Editing a minibinder against a DUF4258 domain-containing protein

A tyrosine on one of the target's strands lies beneath the tip of the starting binder, with nonpolar side chains beside it and a lysine-rich turn nearby. The target is a DUF4258 domain-containing protein from a Candidatus Woesearchaeota archaeon, and the binder is a 63-residue miniprotein that meets it mainly through two helices. All structures and binding changes here are a computational model's predictions, not observations.

Target sequence: MKVPWNIHSVTLSATKHFAIDYMRPWSWDFNDLREAIARAYKITKEGKEKYEIYVQKRGYKKIIAAYYDTEKQLLCITGSQGGKRT

Starting binder: MTPKQLKEIMDKMPPMSGGKIHQLLDIIDEADDADEVRAAIAKVDDDYMKEALKFFADELEKL

Each candidate is made from, and compared with, the best design so far, called the parent. Edits are always to the binder.

The binder's Met1 hydrogen-bonds through its backbone to the target's Tyr67, and Pro3, in the first helix, rests against the target's Tyr67, Asp69, Glu71 and Gln73. Would I regret ordering Met1Val with Pro3Met? Probably; predicted binding gets much worse. The model cannot place this candidate reliably. Methionine may be too long for proline's niche, though either edit could be responsible.

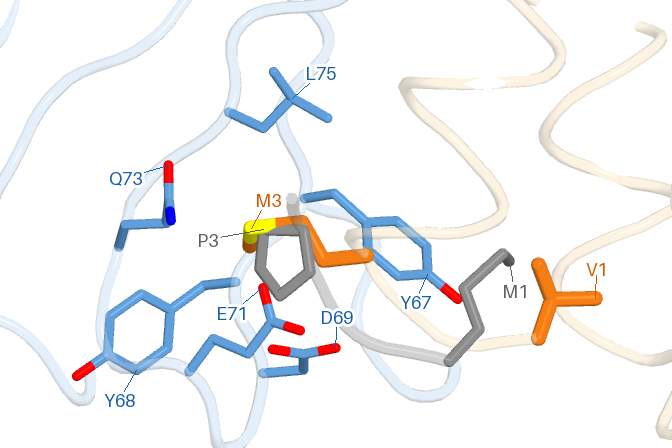
Met1Val and Pro3Met near the target's Tyr67, Asp69 and Gln73, with old side chains gray, new ones orange and target residues blue. These views use one predicted model apiece and draw its polar contacts as dashes; a bond that most other predictions lack is treated as absent in the text.

Lys7, in the first helix, hydrogen-bonds to the backbone of the target's Ala14 and lies along its Leu75, while Gly18, in the second, grazes the target's His17, Tyr22 and Thr78. What are Lys7Asp and Gly18Thr likely to do to binding? Likely diminish it sharply. No dependable complex emerges. Aspartate lacks lysine's reach and hydrogen-bond donor, and threonine may crowd glycine's spot.

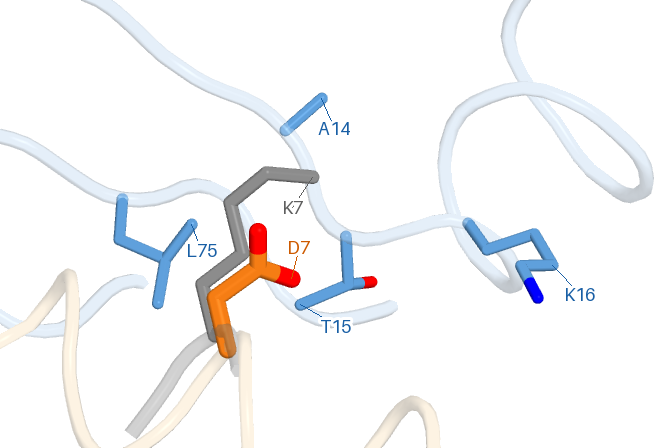
Lys7Asp beside the target's Ala14 and Leu75.

Pro3 sits by the target's Tyr67, and Ile21, in the second helix, touches the target's His17 and Thr78. Does Pro3Arg with Ile21Ala weaken the interaction? Yes, the predicted interaction weakens. Arginine forms a salt bridge with the target's Glu71 and hydrogen-bonds to its Gln73 but leaves its Tyr67, while alanine keeps isoleucine's partners. The new polar bonds may not repay the lost fit against the ring.

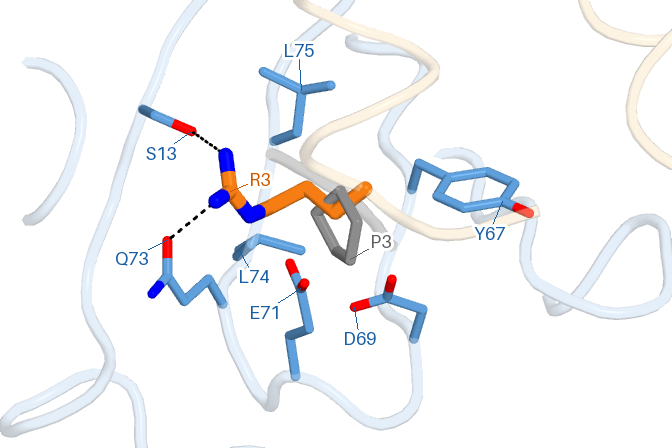
Pro3Arg among the target's Tyr67, Glu71 and Gln73.

Is Ile21Val alone, trimming the side chain that meets the target's His17 and Thr78, something I'd regret ordering? No, it improves predicted binding. Valine keeps both partners, the binder's Met10 reaches the target's Ile77, and the backbone of the binder's Met16 bonds to the target's His17. Losing one carbon probably lets the binder settle closer. This candidate becomes the parent.

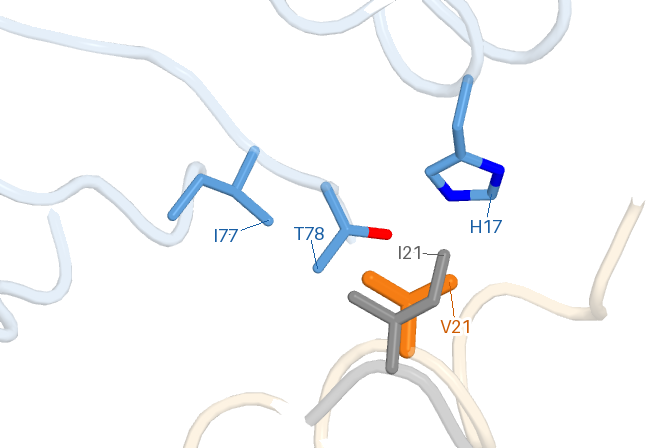
Ile21Val beside the target's His17, Ile77 and Thr78.

Asp11, in the first helix, leans on the target's Lys16 and hydrogen-bonds to its backbone. What is Asp11Leu likely to do to binding? Likely reduce it greatly. The model finds no convincing placement. Leucine cannot accept a hydrogen bond, so it probably leaves that backbone without a partner.

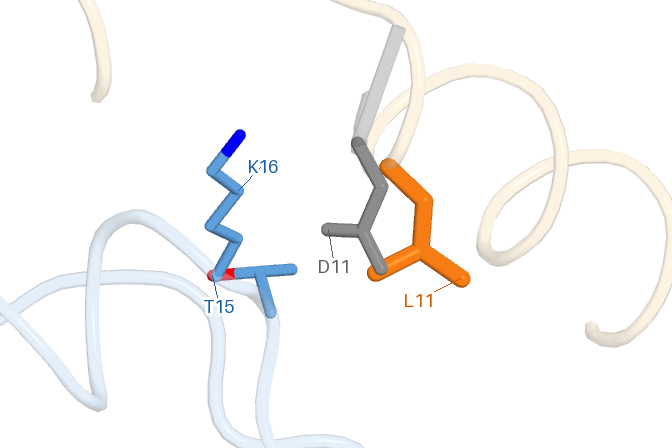
Asp11Leu, laid onto the parent's pose, beside the target's Thr15 and Lys16.

In this parent, Pro3 touches the target's Tyr67, Asp69 and Gln73, and Asp11 still holds the target's Lys16. Does Pro3Leu with Asp11Tyr weaken the interaction? Yes, by a wide margin in the prediction. The binder's position becomes uncertain. Tyrosine is a poor mimic of a short carboxylate, and leucine adds bulk at the tip; either could suffice.

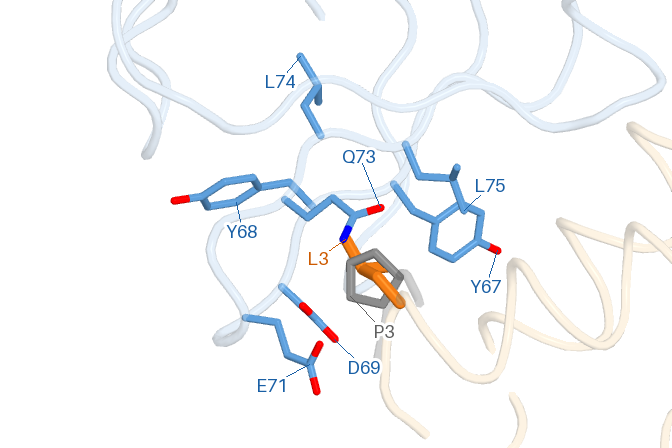
Pro3Leu near the target's Tyr67, Asp69 and Gln73.

Met10, in the first helix, lies against the target's Thr15 and Ile77, two turns along from Pro3 and its contact with the target's Tyr67. Would I regret ordering Pro3Phe with Met10Lys? Probably; computed binding falls steeply. No trustworthy arrangement is found. Lysine brings a charge to a largely nonpolar contact, and phenylalanine may overfill proline's space.

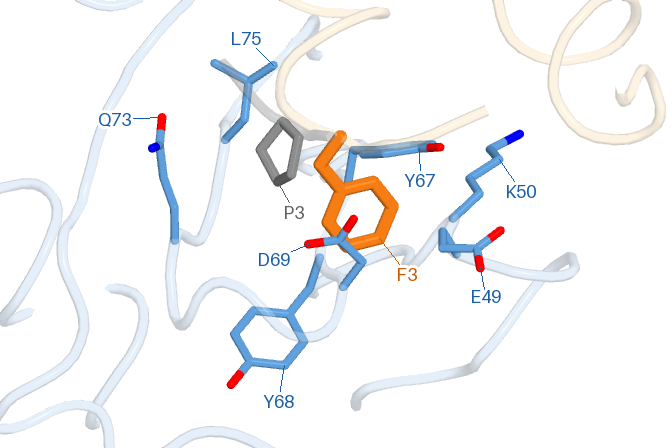
Pro3Phe, laid onto the parent's pose, near the target's Tyr67, Asp69 and Gln73.

In the second helix, Val21 touches the target's His17 and Thr78, and His22 also meets that threonine. What are Val21Ala and His22Glu likely to do to binding? Likely next to nothing, and the parent stays. Alanine keeps valine's partners. Glutamate forms a salt bridge with the target's Lys50 but sits close to its Glu52, so attraction and repulsion may cancel.

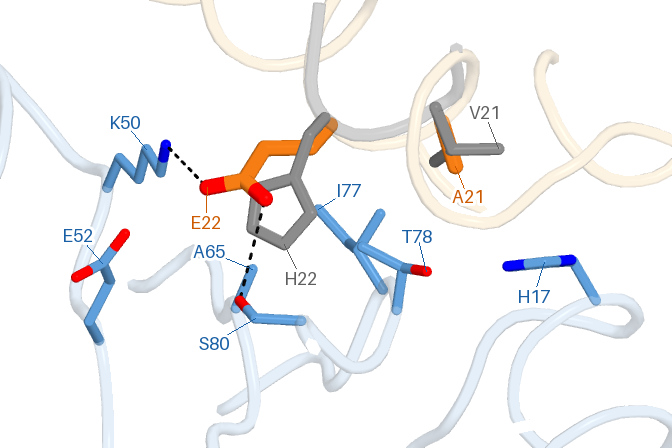
Val21Ala and His22Glu near the target's His17, Lys50, Glu52 and Thr78.

Does Pro3Arg by itself, replacing the ring that rests on the target's Tyr67, Asp69 and Gln73, weaken the interaction? Yes, the modelled interaction weakens greatly. Arginine again pairs with the target's Glu71, but the binder's Met10, Met16 and Glu30 lose their holds on the target's Ile77, His17 and Lys48. A long side chain here seems to shift the whole binder, which one salt bridge cannot offset.

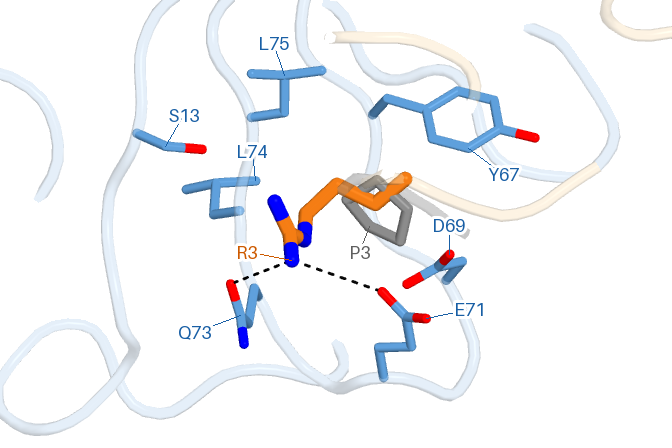
Pro3Arg beside the target's Asp69, Glu71, Gln73 and Leu75.

The binder's Ser17, in the loop between the helices, only brushes the target's His17, while Leu25, in the second helix, nestles against the target's Lys50 and Ile77. Is Ser17His with Leu25Glu something I'd regret ordering? Probably; predicted binding is far poorer. The model settles on no clear complex. Burying a charge beside isoleucine is a plausible cause, though the histidine may contribute.

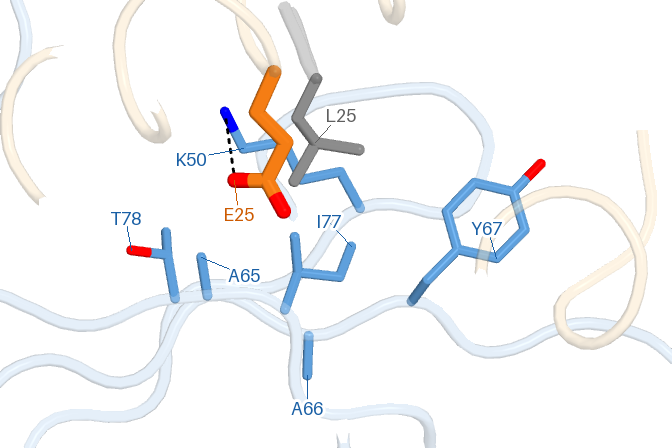
Leu25Glu near the target's Lys50, Tyr67 and Ile77.

Asp29, late in the second helix, fits against the target's Gly47, Lys48 and Lys50 and hydrogen-bonds to the backbone of its Lys48 and Glu49. What is Asp29Glu likely to do to binding? Likely diminish it. Glutamate keeps those contacts, but its charge approaches the target's Glu49, and the binder's Glu30 loses its backbone bond to the target's Lys48. The turn appears to suit the shorter acid.

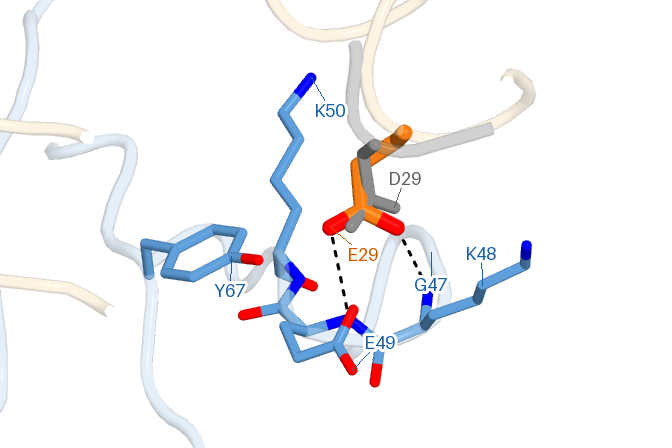
Asp29Glu against the target's turn from Gly47 to Lys50.

Leu6, in the first helix, covers the target's Tyr67 and Leu75, and Asp11 bonds to the backbone of the target's Lys16. Does Leu6Glu with Asp11Glu weaken the interaction? Yes, severely, according to the model. It offers no reliable docking. One edit puts a charge on a greasy patch, and the other may overshoot the backbone that aspartate reaches.

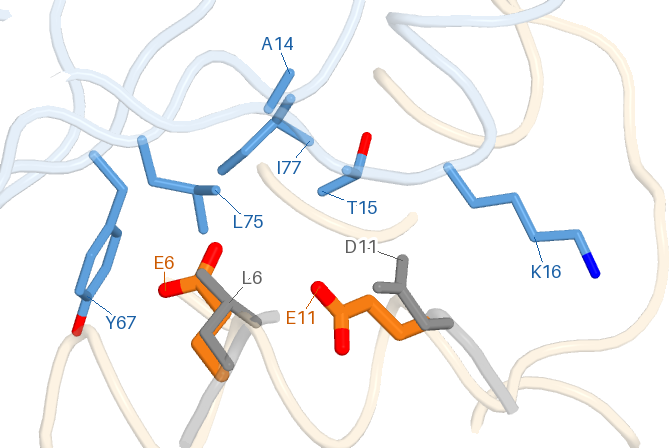
Leu6Glu and Asp11Glu, laid onto the parent's pose, near the target's Lys16, Tyr67 and Leu75.

Pro3 lies against the target's Tyr67, Asp69 and Gln73, and His22 against its Thr78. Would I regret ordering Pro3Tyr with His22Trp? Probably; expected binding gets much worse. Tyrosine hydrogen-bonds to the target's Ser13 and Gln73, and tryptophan spreads across a patch including its Glu52, Ile63 and Arg85. Yet the binder's Lys7 loses its bond to the target's Ala14, and Met10 leaves the target's Ile77. The big rings may gain their contacts by displacing the first helix.

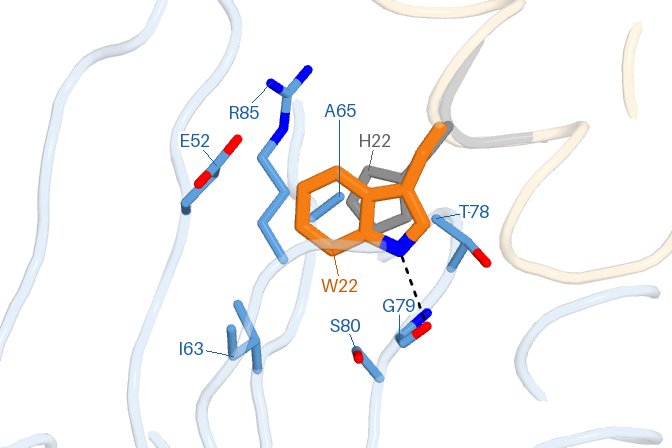
His22Trp among the target's Glu52, Ile63, Thr78 and Arg85.

What is Leu25Gln, changing the side chain tucked against the target's Lys50 and Ile77, likely to do to binding? Likely very little, so the parent is kept. Glutamine retains both contacts and adds a hydrogen bond to the backbone of the target's Ala66. That bond may pay for burying a polar but uncharged group.

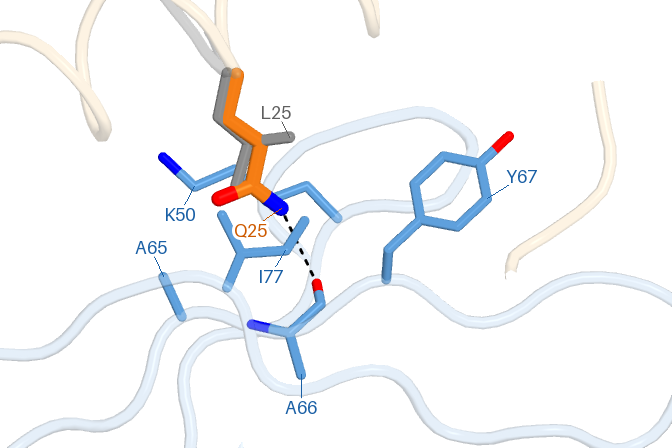
Leu25Gln beside the target's Lys50, Ala66 and Ile77.

Thr2, just before the first helix, touches the target's Glu71, and Met16, in the connecting loop, bonds through its backbone to the target's His17. Does Thr2Glu with Met16Leu weaken the interaction? Yes, the computed interaction weakens. Glutamate sits near the like charge of the target's Glu71, leucine scarcely reaches the target's His17, and the binder's Met10 slips off the target's Ile77. Repulsion and a loosened loop could both matter.

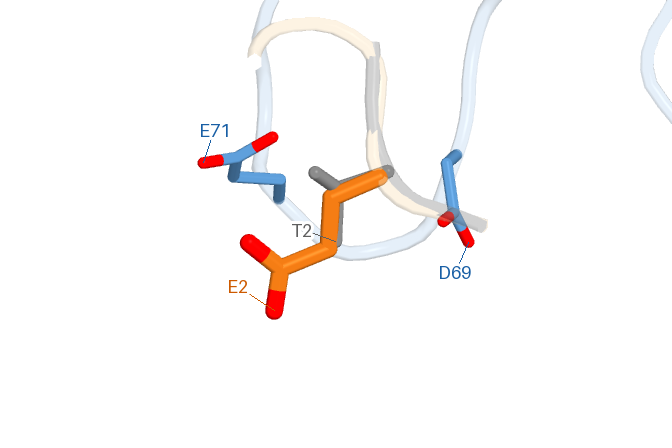
Thr2Glu near the target's Asp69 and Glu71.

Pro3 contacts the target's Tyr67, Asp69 and Gln73, while His22 rests on its Thr78. Is Pro3Ala with His22Asn something I'd regret ordering? No, predicted binding improves. Alanine touches the target's Gln73, and its backbone, which unlike proline's can donate a hydrogen bond, engages the target's Asp69. Arginine and tyrosine made that bond too, but with far more bulk. Asparagine hydrogen-bonds to the target's Lys50 without bringing a charge near its Glu52. Either edit may explain the gain, and both pass into the new parent.

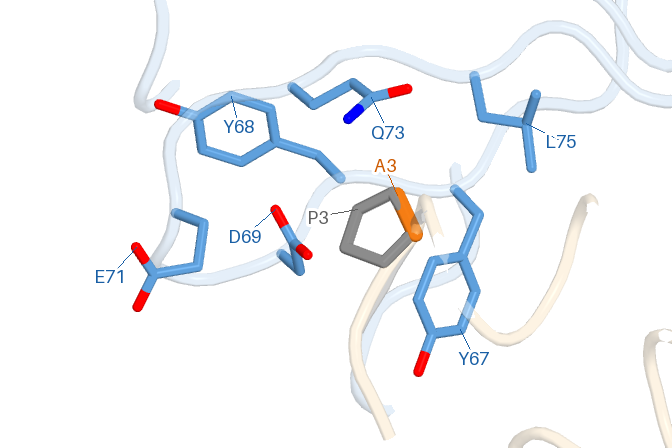
Pro3Ala beside the target's Tyr67, Asp69 and Gln73.

At the binder's tip, Met1 makes its backbone bond to the target's Tyr67, and Thr2 touches the target's Glu71. What are Met1Ile and Thr2Met likely to do to binding? Likely lessen it. Both contacts survive and others appear, so the contacts do not explain the drop. Threonine often caps the start of a helix, and losing that cap may play a part.

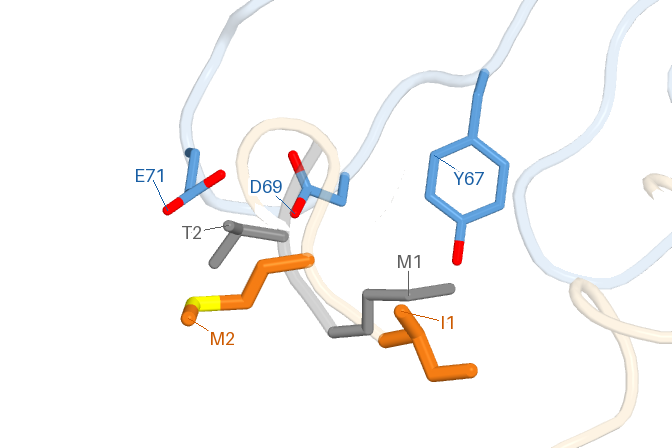
Met1Ile and Thr2Met near the target's Tyr67, Asp69 and Glu71.

Does Leu6Phe, at the position covering the target's Tyr67 and Leu75, weaken the interaction? Yes, it is predicted to. Phenylalanine keeps the target's Leu75 but trades its Tyr67 for Ile77, which the binder's Met10 no longer touches. The ring seems to take a neighbor's place instead of filling an empty one.

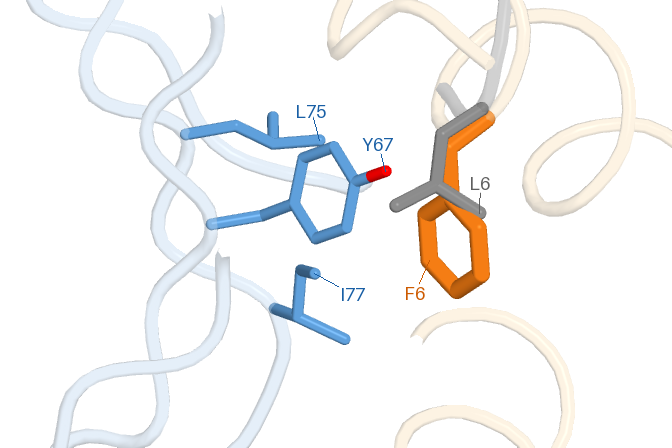
Leu6Phe among the target's Tyr67, Leu75 and Ile77.

Leu25 sits against the target's Lys50 and Ile77, and Glu30, ending the second helix, makes a backbone bond to the target's Lys48. Would I regret ordering Leu25Lys with Glu30Ile? Probably; modelled binding gets far worse. Lysine leaves the target's Ile77 and faces the like charge of its Lys50, isoleucine makes no lasting contact, and the binder's Asp29 loses part of its grip on the turn. Repulsion is a plausible cause, but the edits cannot be separated.

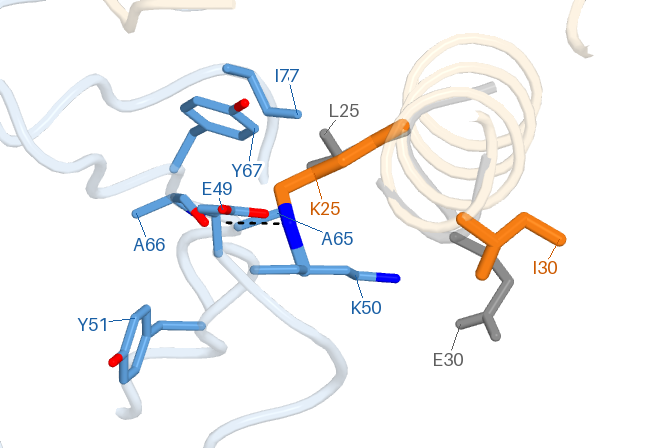
Leu25Lys and Glu30Ile near the target's Glu49, Lys50 and Ile77.

The best design overall carries Pro3Ala, Ile21Val and His22Asn. Its interface is modelled with confidence, and its predicted binding is far better than that of the starting binder.

Final binder: MTAKQLKEIMDKMPPMSGGKVNQLLDIIDEADDADEVRAAIAKVDDDYMKEALKFFADELEKL

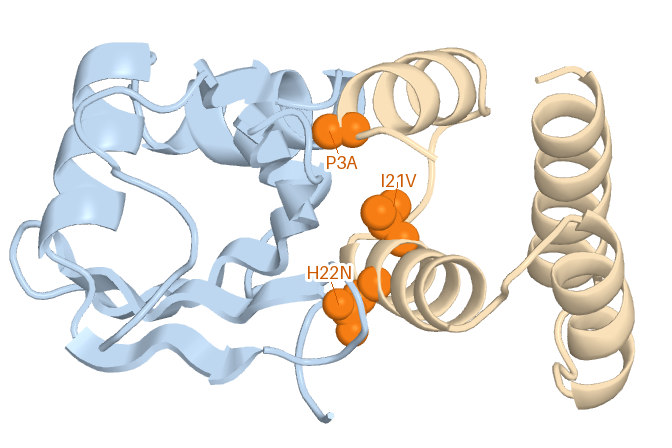
The final complex, with the target pale blue, the binder pale orange and the side chains that differ from the start as orange spheres.

The predictions favor a close fit over added bulk. On the target's patch of Tyr67, Leu75 and Ile77, they favor keeping the binder's Leu6 and Met10, nonpolar but not aromatic. Binder position 25 takes leucine or neutral glutamine, whereas both candidates with a charge there fare badly in the model. Position 21, against the target's His17 and Thr78, does better with valine than isoleucine. Position 3 suits a small residue, ideally one whose backbone can bond to the target's Asp69; every candidate with a large side chain there loses predicted binding.

Around that core, the predictions favor well-placed polar groups: the binder's Asp11 at the backbone of the target's Lys16, and Asp29 in the turn at the target's Lys48 and Glu49. With less direct evidence, they favor Lys7 reaching the target's Ala14 and a neutral Asn22 beside the target's Lys50. The things to avoid are charges on the nonpolar patch, like charges near the target's Glu49, Lys50 or Glu71, and large side chains that win new contacts at the expense of existing ones.